# Mutating a minibinder against a Bacillus cereus group response regulator

The target is a response regulator from the Bacillus cereus group, or possibly one domain of it.

Target sequence: MQKVVLGMKYEPFYKFFLDHFQGDFDICETNINKFEDVNTYVSQYKPEVLIFAEQFLEFEDEDNKDEKIIELIKSLSKNIRVCYMCIRNIDDPFFDQLKELGITDIFYTPEIDMNRIKQQLKKRANKDNVVFYGTTEPIK

Starting binder: PSEEVRRLRKERQRLIFQAPREQGEAGVQEIAELERRGRPPSPEETSEIMGRALRAFIRAAAAIEEEYARRIAAA

Modelled complex:
Amino acid sequence: MQKVVLGMKYEPFYKFFLDHFQGDFDICETNINKFEDVNTYVSQYKPEVLIFAEQFLEFEDEDNKDEKIIELIKSLSKNIRVCYMCIRNIDDPFFDQLKELGITDIFYTPEIDMNRIKQQLKKRANKDNVVFYGTTEPIK
Amino acid sequence: PSEEVRRLRKERQRLIFQAPREQGEAGVQEIAELERRGRPPSPEETSEIMGRALRAFIRAAAAIEEEYARRIAAA
Repeated sequence: MQKVVLGMKYEPFYKFFLDHFQGDFDICETNINKFEDVNTYVSQYKPEVLIFAEQFLEFEDEDNKDEKIIELIKSLSKNIRVCYMCIRNIDDPFFDQLKELGITDIFYTPEIDMNRIKQQLKKRANKDNVVFYGTTEPIK
Repeated sequence: PSEEVRRLRKERQRLIFQAPREQGEAGVQEIAELERRGRPPSPEETSEIMGRALRAFIRAAAAIEEEYARRIAAA
């Protein structure tokens, strides 16, 4: 069972996340409030997966948020799979930077679907398996 | 970035960070009220209450992001 760090402020929602992922993932009990603390917890727990939820973290340097996220991802062990969750415009050029870093699990939406995240994380990380959270239904 | 853009970014973050606290506390208060009435929620009901609170936060955060994207673009 994969060990997961939730890079997010999740309390009082911890029980909800635990119950949703129970049986598939081993969720570390962390409740990270500040973006700047994420790497400390990752180093301590050595997870296989970091679920990074941008809007659930407080950033000290809001003007350079994108650069700081890139720096964090570059600092992580390459064995750590990063699942990036955000509320951003689909056209945000930041997504291209994440893809260049090899991030395959990108969930952008005002509607987060924990089932889709769970199913994506059960698949191998693969450049041909990049996911944006949203509709995949054919347009007719 | 201009001083106005920096101010708008700070305000955006403050508002988004308040939303989870407010929605999470509302969920906790709903559970506590049920307990006070002698009707403690089951684990499943607790998960449903907190899931609704999380979805309410996500919708509120998305509305704030959209509003501030417009204001920042106009600044």

All structures here are predicted, and every binding outcome is computed from them rather than measured.

## Mutant 1: I16S+G24M

The complex with I16S+G24M is likely far looser than with the parent sequence, here the starting binder. In the parent's first helix, I16 rests against target Q55, while G24 grazes target P12 and F13. Serine may give up useful packing, or methionine may crowd the interface, but the mutant has no reliable pose to check.

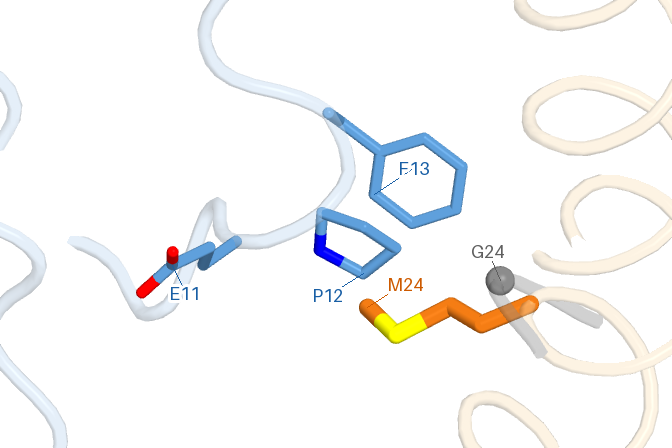
G24M overlaid on the parent's pose, with the old residue gray, the new one orange and target E11, P12 and F13 blue. Each close-up shows one of several predicted models, with close polar atoms joined by dashes; the description keeps to bonds found in a majority of the models.

## Mutant 2: R9Q+A62M

On this prediction, R9Q+A62M would make binding weaker. In helix 1, neutral glutamine cannot keep R9's salt bridge to target D63. In helix 2, M62 reaches target P110, but that gain apparently fails to cover the losses, which include binder Q13's packing against target E58 and binder E65's hydrogen bond to target Q55.

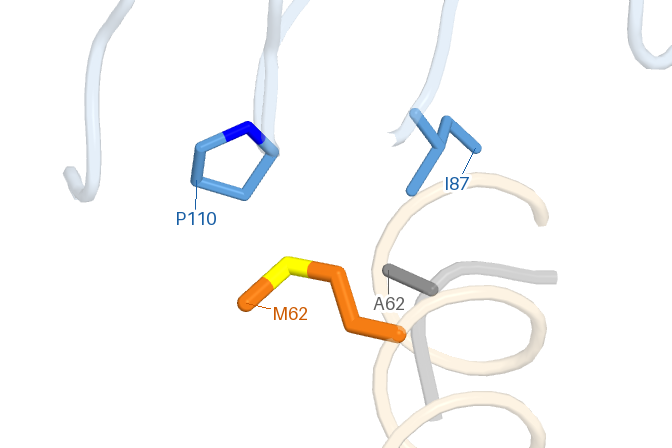
A62M beside target I87 and P110.

## Mutant 3: R9Y+I16F+E65K

According to the prediction, R9Y+I16F+E65K binds far worse than the parent sequence. No dependable pose emerges. Tyrosine removes the charge paired with target D63, phenylalanine adds bulk beside target Q55, and lysine reverses the charge facing target Q55 and I87. Any of these could contribute.

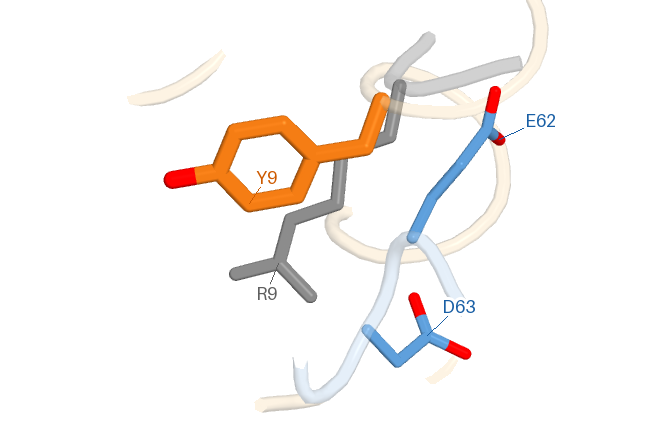
R9Y overlaid on the parent's pose, near target E62 and D63.

## Mutant 4: R6L+A53L+L54Q

R6L+A53L+L54Q seems to diminish predicted affinity sharply. The parent's R6 forms a salt bridge with target D63. On helix 2, A53 meets target F13, and L54 nestles among target F13, F16, F17 and F56. Polar glutamine probably suits that aromatic cluster poorly, but with three mutations and no trustworthy pose, the cause stays open.

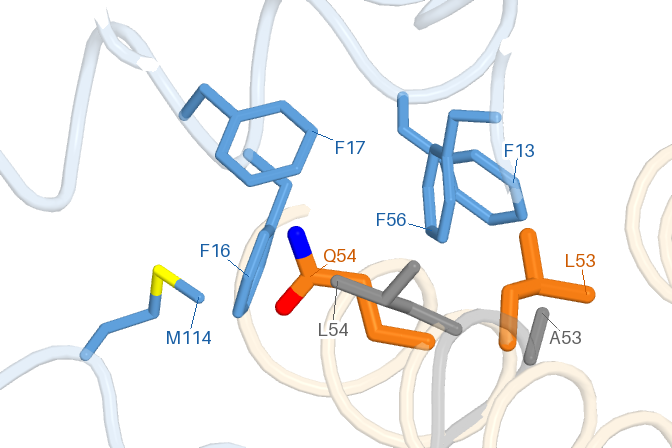
L54Q and A53L overlaid on the parent's pose, with target F13, F16, F17 and F56.

## Mutant 5: F17L+Q23H

The complex with F17L+Q23H is likely tighter, so both helix 1 mutations join the parent sequence. Leucine keeps phenylalanine's contacts with target L57 and E58 and trades target K9 for F56, plausibly a better hydrophobic partner. H23 brushes target F13, whereas Q23 had no stable contact. Neither mutation can be credited alone.

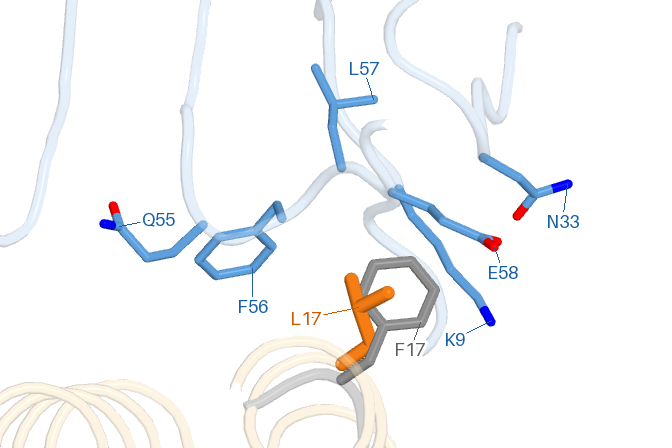
F17L with target K9, F56, L57 and E58.

## Mutant 6: K10R+L17F

On this prediction, K10R+L17F would weaken binding. The restored phenylalanine regains target K9 and keeps target F56, L57 and E58. However, R10 loses lysine's faint contact with target E62, and binder E65 stops packing against target I87. This fits a preference for leucine at position 17, though the second mutation again prevents a clean comparison.

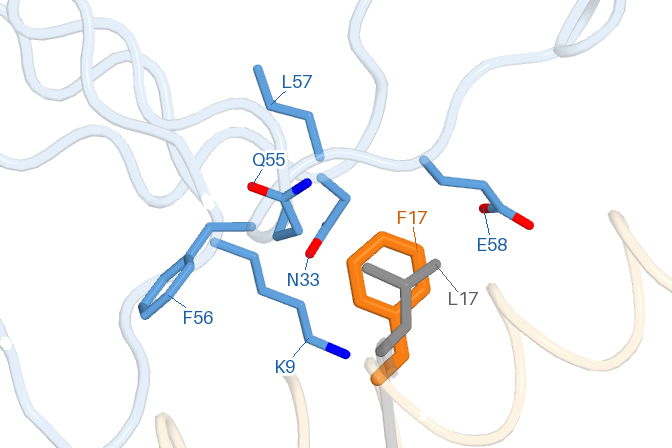
L17F with target K9, F56, L57 and E58.

## Mutant 7: P20T

According to the prediction, P20T binds better, and it becomes the parent sequence. Proline only skims target P12 and F13, whereas threonine settles against both, and binder F57 also gains target F13. Some contacts disappear, including binder L17's with target L57. Closer packing may outweigh those losses, and removing proline may also relax helix 1.

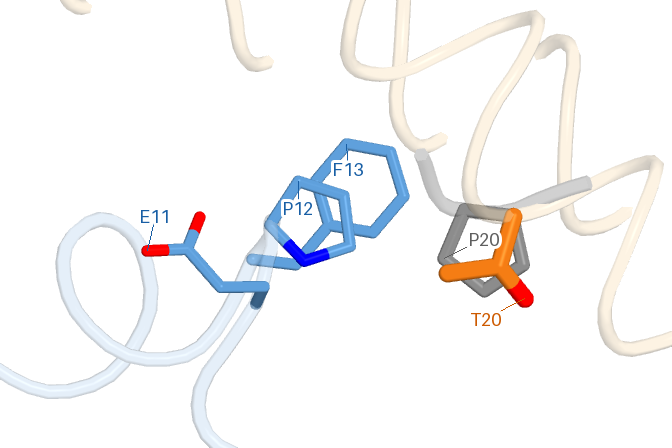
P20T beside target E11, P12 and F13.

## Mutant 8: I16F+F57N

I16F+F57N seems to diminish modelled affinity greatly. Binder F16 packs more closely against target Q55, but N57 on helix 2 keeps only target F13, losing F56. Binder Q13 also shifts its hydrogen bonding from the backbone of target F59 to that of E54 and L57. Removing a ring from the aromatic cluster is a plausible cause, though not an isolated one.

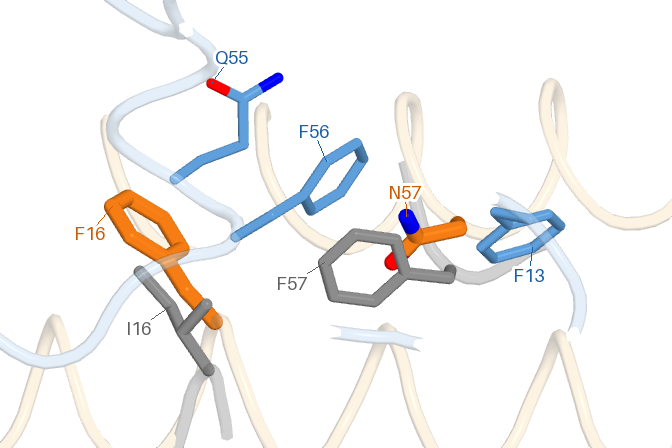
F57N and I16F with target F13, Q55 and F56.

## Mutant 9: E65Q

The complex with E65Q is likely far looser than with the parent sequence. This helix 2 glutamate hydrogen-bonds to target Q55 and lies against target I87, while glutamine loses the bond and hardly reaches I87. The two are similar in size, which suggests that the carboxylate, a stronger hydrogen-bond acceptor, matters.

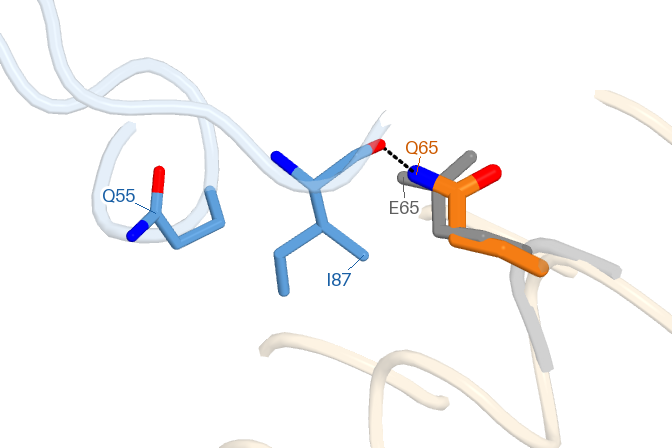
E65Q beside target Q55 and I87.

## Mutant 10: Q13Y

On this prediction, Q13Y would make binding weaker. Tyrosine preserves this helix 1 position's contacts with target E58 and E62 and its hydrogen bond to the target F59 backbone, even adding packing on F59. The cost may lie elsewhere: despite other gains, binder R6 loses its packing on target D63, and binder R12 its salt bridge to target E62.

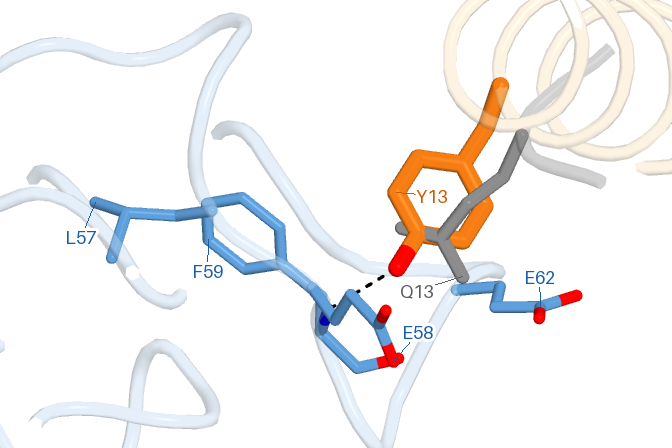
Q13Y with target L57, E58, F59 and E62.

## Mutant 11: R9K

According to the prediction, R9K binds about as well as the parent sequence, which keeps R9. Lysine still lies against target D63 and hydrogen-bonds to its backbone, but the salt bridge goes. That bridge appears dispensable when the positive charge and the other contacts remain.

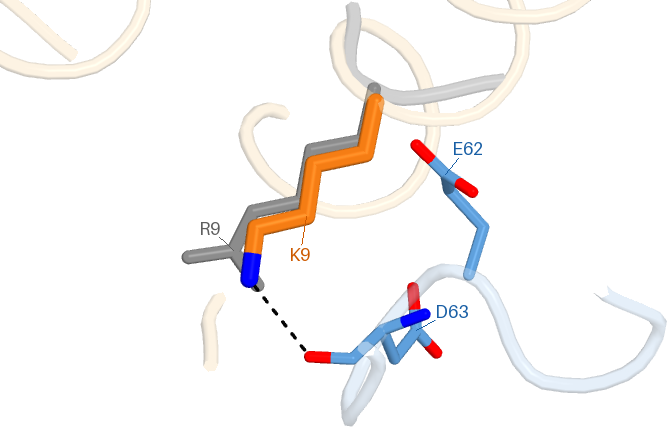
R9K near target E62 and D63.

## Mutant 12: E65D

E65D seems to diminish predicted affinity. Aspartate keeps the charge but is one methylene shorter, so it only grazes target Q55 and I87 and makes no hydrogen bond to them. Together with E65Q, this suggests that the position needs both a carboxylate and enough reach.

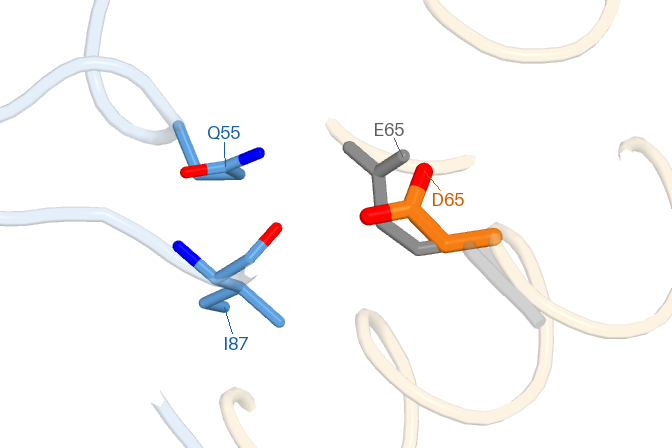
E65D beside target Q55 and I87.

## Mutant 13: A63I

The complex with A63I is likely about as tight as with the parent sequence, so alanine stays. Isoleucine on helix 2 reaches target I139, where alanine had no lasting contact. That residue lies near the chain's end, where extra packing may be worth little.

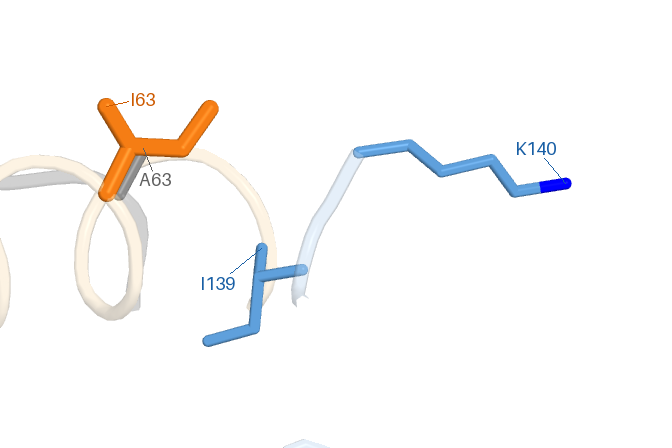
A63I near target I139 and K140.

## Mutant 14: A53V+I58T

On this prediction, A53V+I58T would make binding much weaker. V53 still meets target F13, while T58 keeps target P110 but exchanges I112 for T109. Binder E65 also loses its hydrogen bond to target Q55. Reduced hydrophobic packing or a disturbed helix 2 could be responsible, and the two mutations cannot be separated.

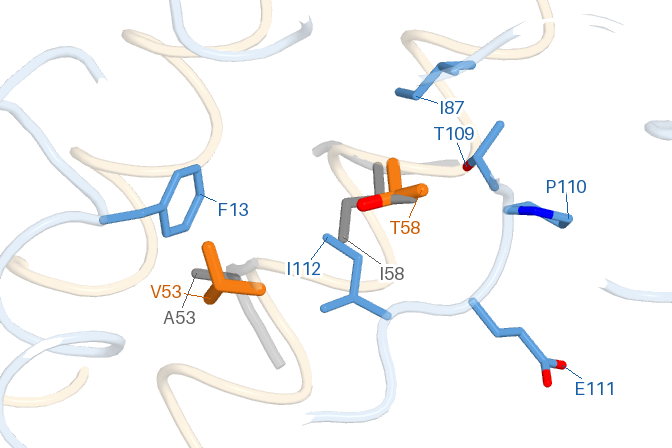
I58T and A53V with target F13, T109, P110 and I112.

## Mutant 15: T20K+R59K

According to the prediction, T20K+R59K binds much like the parent sequence, and neither mutation is kept. K20 retains target P12 and F13 and adds F56, but brings its positive charge close to target K9, perhaps cancelling the gain. Binder position 59 makes no consistent contact with either side chain.

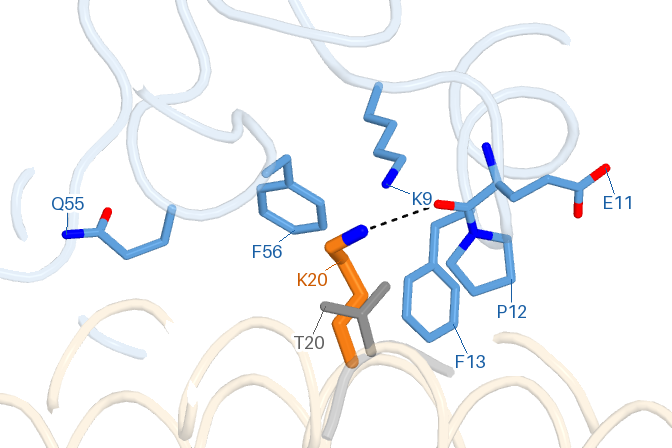
T20K with target K9, P12, F13 and F56.

## Mutant 16: T20M+E35K+I58M

T20M+E35K+I58M seems to enhance predicted affinity, and all three mutations are kept. M20 adds target K9 and F56 to P12 and F13, offering lysine's reach without its charge. M58 adds target F56 and I87 to P110 and I112, and binder A62 now meets target P110. Position 35 has no stable contact before or after, so the methionines are the likelier contributors, although neither is tested alone.

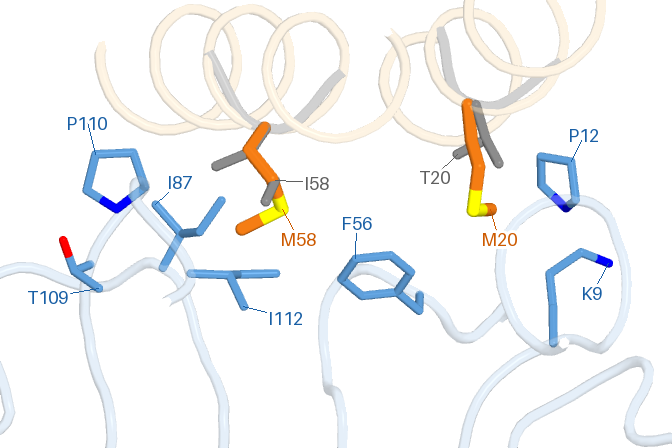
I58M and T20M with target K9, P12, F56, I87, P110 and I112.

## What this target wants from a binder

Mutant 16 is the best design overall. It carries F17L+P20M+Q23H+E35K+I58M and is predicted to bind far better than the starting binder.

Final sequence: PSEEVRRLRKERQRLILQAMREHGEAGVQEIAELKRRGRPPSPEETSEIMGRALRAFMRAAAAIEEEYARRIAAA

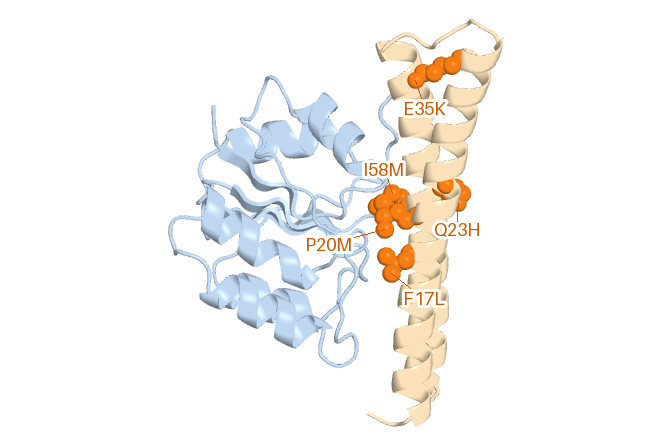
The final complex, with the target pale blue, the binder pale orange and side chains that differ from the start as orange spheres.

The predictions favor hydrophobic coverage of target F13 and F56, supplied by binder M20, L54 and F57 with support from M50 and A53. Binder M58 extends that coverage from target F56 to I87, P110 and I112. Long, uncharged side chains appear to suit positions 20 and 58, and leucine appears to suit 17.

Around this core, they favor glutamate at binder position 65 for target Q55, glutamine at 13 for the target F59 backbone, and positive residues at 6 and 9 facing target D63. They argue against shortening or neutralizing binder E65 and against tyrosine at 13. Polar replacements at binder positions 54, 57 and 58 also look best avoided, although that evidence comes only from combined mutations.